Client: The target is a nitroreductase family deazaflavin-dependent oxidoreductase from Actinomycetota.

Target sequence: MPERRYRSQSEKTPADRLMARFAQSRLGGLLFITVFPAIDKRVMPLTGGRVRIGMRQPVLLLHARGARTGRPRVTPLLYTPRGEDFVLVASKAGAERHPAWYHNLTAQPDVEVEVDGGLIPVSAREAEGAEREELWRLVNDNYAGYDAYQRRAGARRIPVMVLTPR

Starting minibinder sequence: FQEFVEFFLSADFTDEEAEFLESKMDDMGQKLQDYVQNGGDAMELMRQLMRTNREIKRDHPKLQPYYIALLSNAAMAVSQIQEKEEQ

A model of the two together, with the target as the first chain:
């Protein structure tokens, strides 16, 4: 039976030891339960049997207001830079409903993003038409999993949001 | 997941660099575990992790991309937990 390939003990590098520790660590276990559950049999075949995860994207903190409550909400999100803009994908791993932050931005689009310890005021808008298709290709060039998420989401078209500094 | 591991395995870490990253990984895991089990201020947690990223950029720039990989996954985990709490 083919197995995961491991180097012998005499060939292990510091990177090999680090990844073995990650696999047994609290962080590794938490990420396997929380971040990776979107992998299932319907998604795996659509990706050609490979799961590609854009886990090296930069992080921002989105400072928005709850759409129903008006209360401050701060959400950590991965983004794709495009010039001065921050591109966000409301994939929610292909779930049937949009994430709460999408609704919050739609209700109040003049918000702030927190990067490098500073707040940047931005205006949010949903990309449509040709622009959305261009941005969809851009984010998929970096992480092909979004196409699989779109197939899993079915009738829910995954929004692409553009946040522009103002 | 597998691309995440391959990214790390391609690195040319010294023993000291790997130990540094392991300590940051353990710290991040502990903080995340505490948040999952006990609640607390998710945004202060994320600010602490992002502050560590800035320090690594300043003091250990070779290692920052690997810390970013850990940070990105932690951010996704926090975001998913917040979504469940709001629903």
């Amino acid at each position: 039976m083919p197995e995961r390939r491991y180097r012998s003990q005499s060939e292990k590098t510091p990177a090999d030891r680090l990844m073995a520790r990650f696999a047994q660590s609290r962080l590794g276990g938490l990420l396997f339960i929380t971040v990776f559950p979107a992998i299932d049999k319907r998604v795996m075949p659509l990706t050609g049997g490979r799961v590609r995860i854009g886990m090296r994207q930069p992080v921002l903190l989105l400072h928005a207001r709850g759409a129903r409550t008006g209360r401050p909400r701060v959400t950590p999100l991965l983004y794709t830079p495009r010039g001065e803009d921050f591109v966000l994908v409301a994939s929610k791993a292909g779930a049937e409903r949009h994430p709460a932050w999408y609704h919050n931005l739609t209700a109040q689009p003049d918000v702030e993003v927190e990067v490098d310890g500073g707040l940047i005021p931005v205006s949010a808008r949903e990309a449509e038409g040709a622009e959305r298709e261009e941005l969809w290709r851009l984010v998929n060039d970096n992480y092909a999993g979004y196409d699989a998420y779109q197939r899993r989401a079915g009738a829910r078209r995954i929004p692409v949001m553009v946040l522009t500094p103002r | 997941f597998q691309e995440f591991v391959e990214f790390f395995l391609s690195a040319d870490f010294t023993d000291e660099e790997a130990e540094f990253l392991e300590s940051k990984m353990d710290d991040m895991g502990q903080k995340l575990q505490d948040y999952v089990q006990n609640g607390g201020d998710a945004m202060e947690l994320m600010r602490q992790l992002m502050r560590t990223n800035r320090e690594i950029k300043r003091d250990h720039p070779k290692l920052q991309p690997y810390y970013i990989a850990l940070l990105s996954n932690a951010a996704m985990a926090v975001s998913q937990i917040q979504e469940k709490e709001e629903q």

Consultant: All structures and outcomes here are computed predictions, not measurements, and real binding may differ.

Client: The first trial changes binder Phe7 to Gln in helix 1, where the ring rests on target Arg56. Is that a gain, a loss or neutral against the starting design, our initial reference?

Consultant: A predicted loss. The variant has no reliable placement on the target. Glutamine may be a poor substitute for a flat ring lying against arginine.

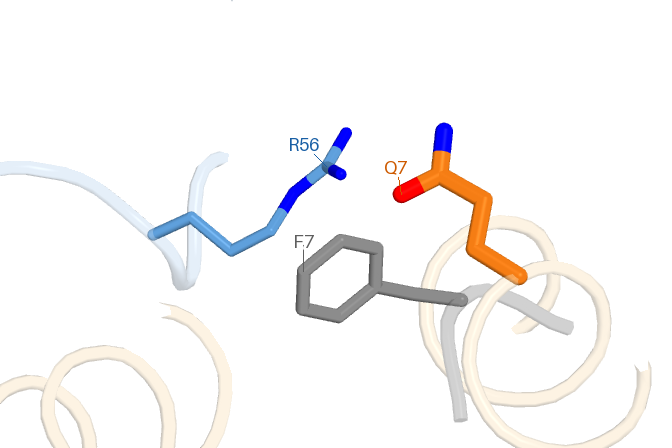
Phe7 to Gln, overlaid on the reference pose near target Arg56, with the old side chain gray, the new one orange and target residues blue. Dashes in these pictures mark polar contacts in a single prediction; some don't hold up in repeat predictions, and the text doesn't count them.

Client: Binder Asn73, in helix 4, touches target Leu31 and Met55. Should I expect Asn73 to Met to leave binding intact, or change it?

Consultant: Expect a change for the worse. Methionine looks suited to those nonpolar neighbours, but the modelled pose is uncertain, so contacts cannot explain the result.

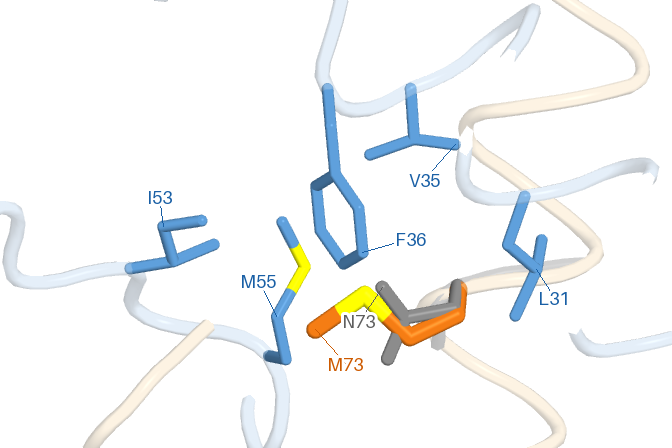
Asn73 to Met, overlaid on the reference pose near target Leu31, Phe36 and Met55.

Client: Binder Ala69, also in helix 4, lies against target Arg56. Which binds more tightly, the Ala69 to Gly variant or the reference?

Consultant: The reference, by prediction. No dependable pose emerges for the variant. Glycine removes the contacting methyl group and may also loosen the helix.

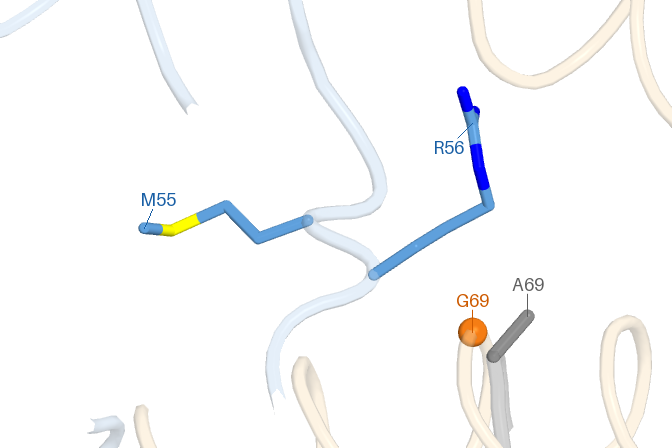
Ala69 to Gly, with target Met55 and Arg56.

Client: Next door, binder Ile68 also leans on target Arg56. Would Ile68 to Gln raise or lower binding?

Consultant: Raise it, the model suggests, and this becomes the reference. Gln68 keeps the Arg56 contact and hydrogen bonds to the backbone of target Gln57, which an isoleucine side chain cannot do. That bond plausibly helps, though other contacts shift too: binder Met76 trades target Met55 for Ile53, and binder Ser72 loses its bond to the Met55 backbone.

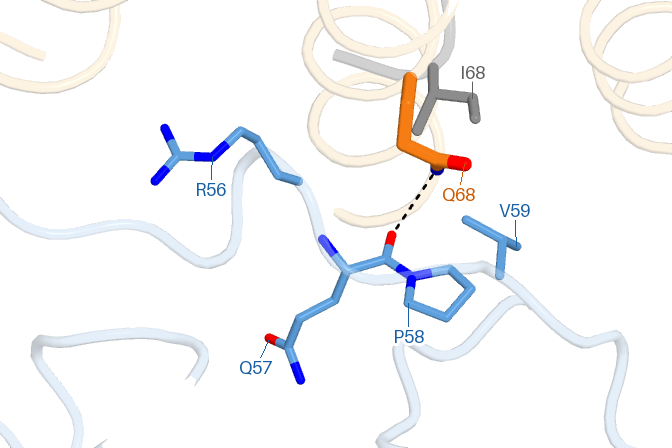
Ile68 to Gln, with target Arg56, Gln57, Pro58 and Val59.

Client: In this reference, binder Asn73 sits against target Leu31. Does Asn73 to Phe improve binding?

Consultant: No, predicted binding declines sharply, and the binder cannot be placed with confidence. A bulky ring may not fit where the small amide sits.

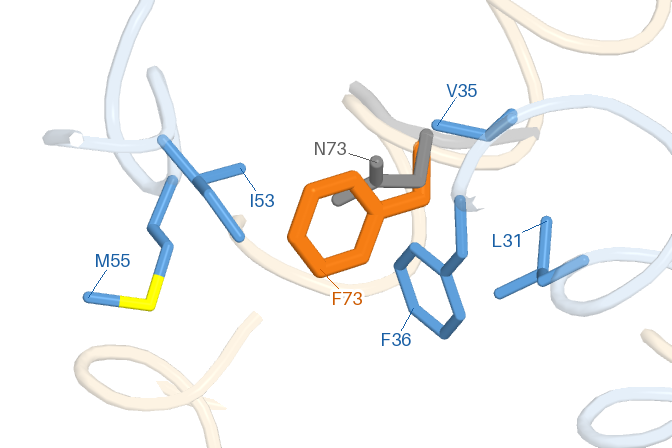
Asn73 to Phe, with target Leu31, Val35, Phe36 and Met55.

Client: The next trial combines Gln2 to Glu and Glu3 to Asp in helix 1 with Gln30 to Glu in helix 2. Binder Gln2 has no stable partner, Glu3 forms a salt bridge with target Arg50, and Gln30 hydrogen bonds to target Arg26. Would this variant be preferred?

Consultant: Yes, it is predicted to bind better, and all three mutations carry forward. Glu2 stays free, Asp3 only grazes target Arg50, Val51 and Met55, and Glu30 hardly reaches Arg26. These contacts do not explain the gain. Added negative charge might suit this arginine-rich surface, but this trial alone credits no single mutation.

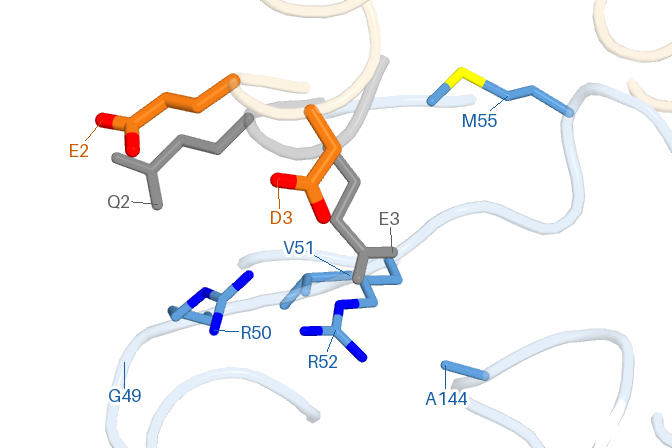
Glu3 to Asp and Gln2 to Glu, with target Arg50, Val51, Arg52 and Met55.

Client: Now take Phe1 to Tyr, Glu19 to Asp and Ala75 to Glu together. Binder Phe1, at the chain's tip, meets target Phe36; Glu19 in helix 2 has no lasting contact; Ala75 in helix 4 touches target Val59. Gain, loss or neutral?

Consultant: A large predicted loss, with no trustworthy pose. Pressing a charged glutamate against nonpolar Val59 is a plausible cause, though the three effects cannot be separated.

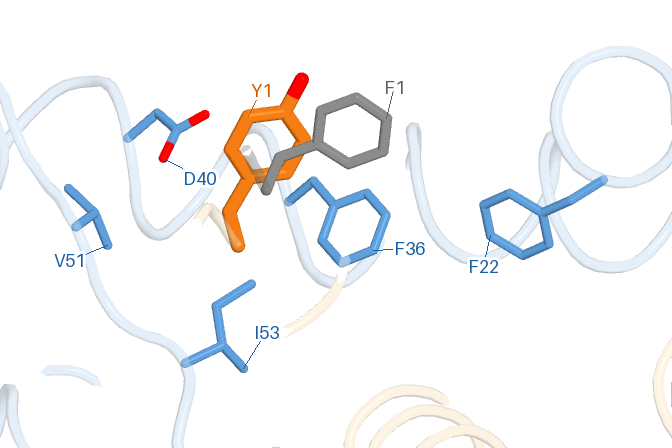
Phe1 to Tyr, overlaid on the reference pose near target Phe22, Phe36 and Ile53.

Client: Binder Asp3 only brushes target Arg50, Val51 and Met55. Should I expect reverting Asp3 to Glu, on its own, to change binding?

Consultant: Yes, for the worse in the model, even though Glu3 lies against target Arg50 and Arg52 and binder Asn73 picks up target Phe36. This isolates a preference for the shorter acid, for reasons the contacts do not reveal.

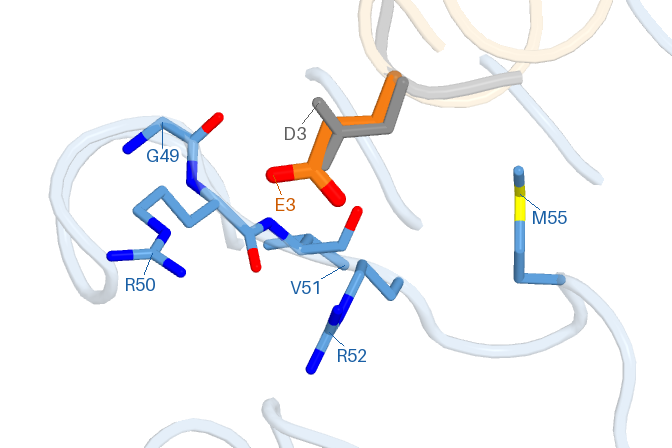
Asp3 to Glu, with target Arg50, Val51, Arg52 and Met55.

Client: Binder Met43, in helix 3, presses on target Val74. Compare Met43 to Gly with the reference: which binds more tightly?

Consultant: The variant, by a wide predicted margin, so it becomes the reference. Gly43 scarcely touches target Leu61 and Val74, while binder Asp3 gains contact with target Arg52, and binder Ser72 with target Gly54. Removing bulk may let the whole binder settle more comfortably, outweighing glycine's usual cost in a helix.

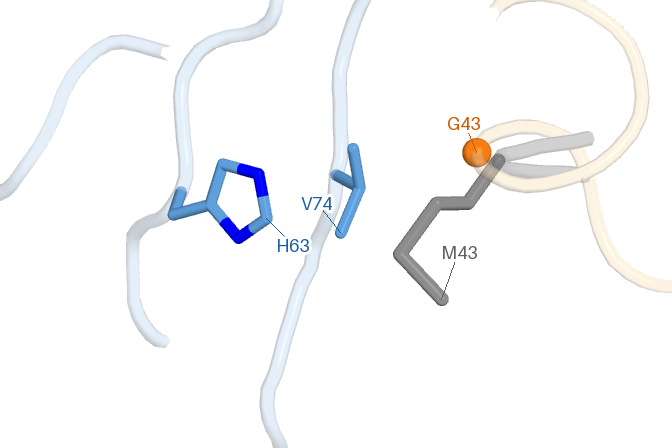
Met43 to Gly, with target His63 and Val74.

Client: Binder Phe7 now covers target Met55 and Arg56. Would Phe7 to Ser raise or lower binding?

Consultant: Lower it, according to the prediction. Ser7 makes only glancing contact with Arg56, and binder Asp3 loses a salt bridge it now makes with target Arg50. Since glutamine also fares worse, this position probably needs a broad nonpolar face.

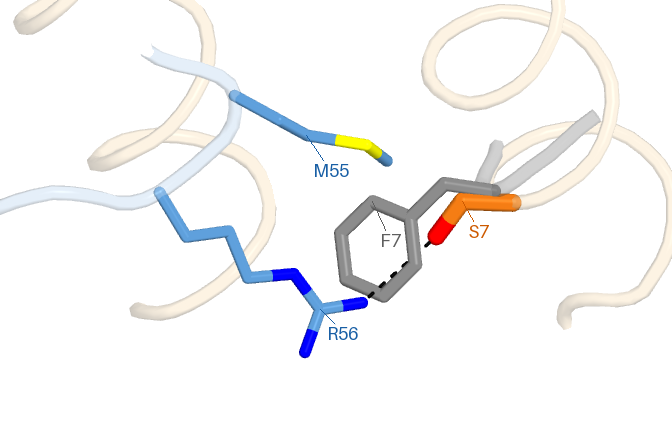
Phe7 to Ser, with target Met55 and Arg56.

Client: Another trial joins Val5 to Met, Met25 to Ile and Met50 to Thr, in helices 1, 2 and 3 respectively. Binder Val5 skims target Met19, Met25 touches target Arg21, Phe22 and Leu27, and Met50 lies on target Val59 and Leu61. Is binding improved?

Consultant: No, computed binding declines. Met5 settles against Met19, Ile25 exchanges Arg21 for target Leu18, and Thr50 has no steady partner. Uncovering the target's nonpolar strand could be the cost, as could putting beta-branched residues into helices, but no mutation is isolated.

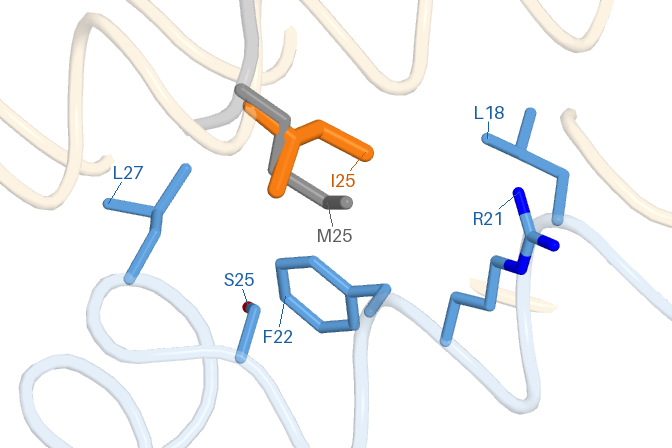
Met25 to Ile, with target Leu18, Arg21, Phe22 and Leu27.

Client: Binder Ala18, in helix 2, sits on target Pro14. Would Ala18 to Gln be preferred?

Consultant: No, the reference is predicted to bind better. Gln18 keeps Pro14 and adds target Leu18, but binder Ser72 and Met76 lose target Gly54 and Ile53, respectively. The longer side chain may nudge the binder enough to disturb helix 4.

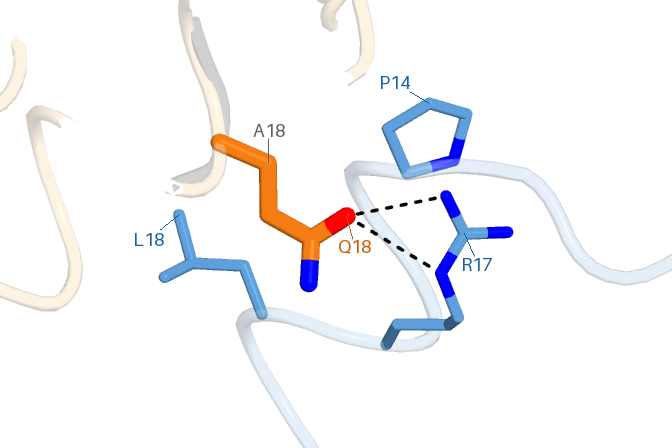
Ala18 to Gln, with target Pro14, Arg17 and Leu18.

Client: Binder Gln82, in helix 4, hydrogen bonds to the backbone of target Val74. How would you label Gln82 to Ile: gain, loss or neutral?

Consultant: Neutral in the model, so the reference stays. Ile82 gives up that bond and rests on target Thr75, while binder Glu83 gains a bond to the backbone of target Trp101. The changes may roughly cancel.

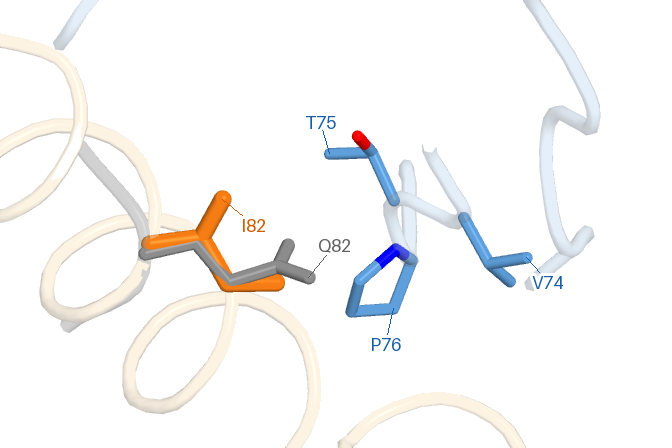
Gln82 to Ile, with target Val74, Thr75 and Pro76.

Client: Consider Leu32 to Glu, Arg54 to Val and Gln82 to Phe. Binder Leu32 in helix 2 lightly touches target Leu27 and Leu30, Arg54 in helix 3 meets target Asp116, and Gln82 has its backbone bond. Should I expect binding to stay intact?

Consultant: Expect it to become much worse. Glu32 lies on Leu30, Val54 still touches Asp116, and Phe82 finds no stable contact. A charge beside leucine, the loss of a positive charge near aspartate and the missing hydrogen bond could each contribute.

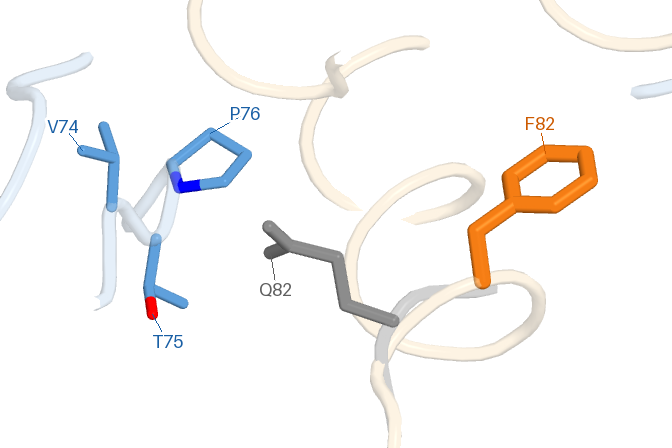
Gln82 to Phe, with target Val74, Thr75 and Pro76.

Client: Binder Phe1 rests against target Phe36. Which binds more tightly, Phe1 to Met or the reference?

Consultant: Neither; they look equivalent in the prediction, and Phe1 stays. Met1 reaches both target Phe22 and Phe36, suggesting that a flexible nonpolar chain can stand in for the ring.

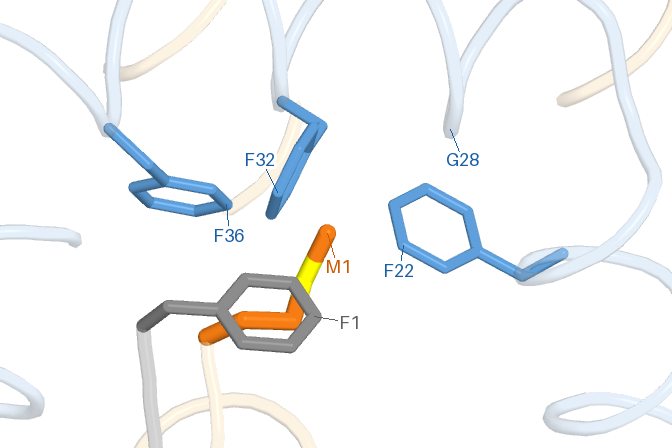
Phe1 to Met, with target Phe22 and Phe36.

Client: Binder Gly43 is only just in reach of target Leu61 and Val74. Would Gly43 to Ala raise or lower binding?

Consultant: Neither; predicted binding is about unchanged, so Gly43 is kept. Ala43 touches Val74 as methionine does, which suggests that methionine's drawback is its size.

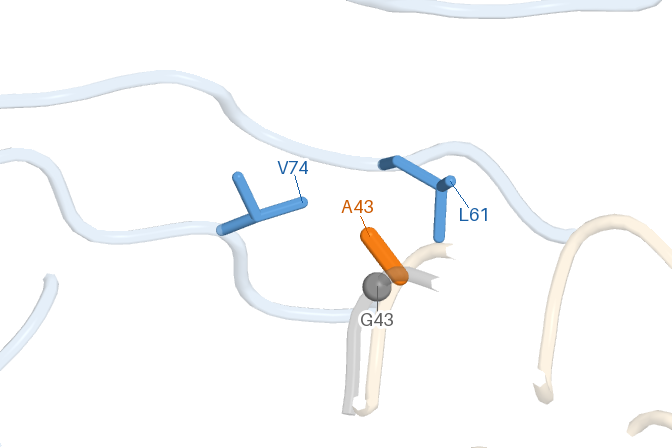
Gly43 to Ala, with target Leu61 and Val74.

Client: Binder Asn73 now touches target Leu31 and Gly54 and hydrogen bonds to the Gly54 backbone. Does Asn73 to Met improve binding in this setting?

Consultant: No, modelled binding declines. Met73 contacts target Leu31 and Phe36 but loses the bond, and binder Ser72 also parts from Gly54. With methionine worse in both settings and phenylalanine much worse, a compact polar side chain seems the better fit beside this target loop.

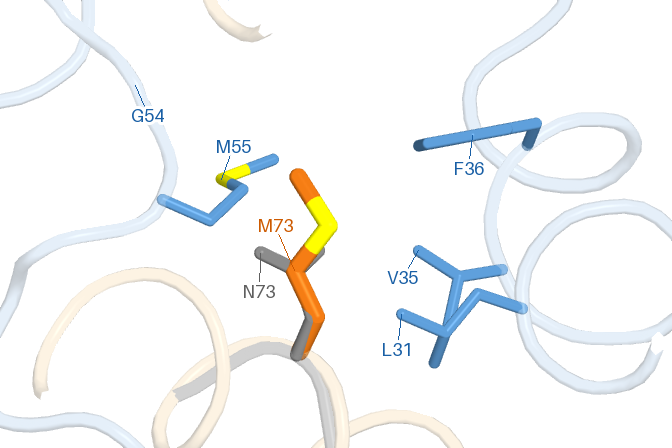
Asn73 to Met, with target Leu31, Phe36 and Gly54.

Client: Which design ranks best overall?

Consultant: The one carrying Gln2 to Glu, Glu3 to Asp, Gln30 to Glu, Met43 to Gly and Ile68 to Gln. It is predicted to bind far better than the start, with a confidently modelled interface.

Its sequence: FEDFVEFFLSADFTDEEAEFLESKMDDMGEKLQDYVQNGGDAGELMRQLMRTNREIKRDHPKLQPYYQALLSNAAMAVSQIQEKEEQ

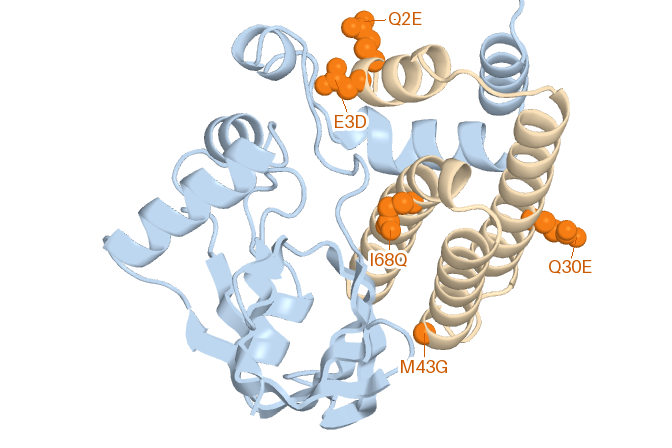
The whole final complex, with the target pale blue, the binder pale orange and side chains that differ from the start as orange spheres.

Client: What does this target want from a binder?

Consultant: The predictions favor a broad nonpolar face. Binder Phe4, Phe8, Leu9, Phe13, Met25 and Leu70 cover the target's helical Leu18, Met19, Phe22 and Leu27, while binder Met46, Met50 and Ala75 cover its strand residues Val59, Leu61 and Pro76. Phenylalanine is preferred over polar replacements at binder position 7, against target Arg56.

They also favor amides beside the target's loop from Gly54 to Gln57, namely binder Gln68 and Asn73, and small residues at binder positions 43 (glycine or alanine) and 18 (alanine). Salt bridges complete the interface: binder Asp3, Asp15, Glu22, Glu83 and Glu86 pair with target Arg50, Arg17, Arg21, Lys92 and Arg73, and binder Arg47 with target Glu114.

In the binder, position 1 tolerates methionine and 82 isoleucine. The predictions disfavor longer side chains at 3, 18, 43 and 73, and glycine at 69. Glutamate facing nonpolar patches at 32 or 75 also looks risky, though that evidence comes only from combined mutations.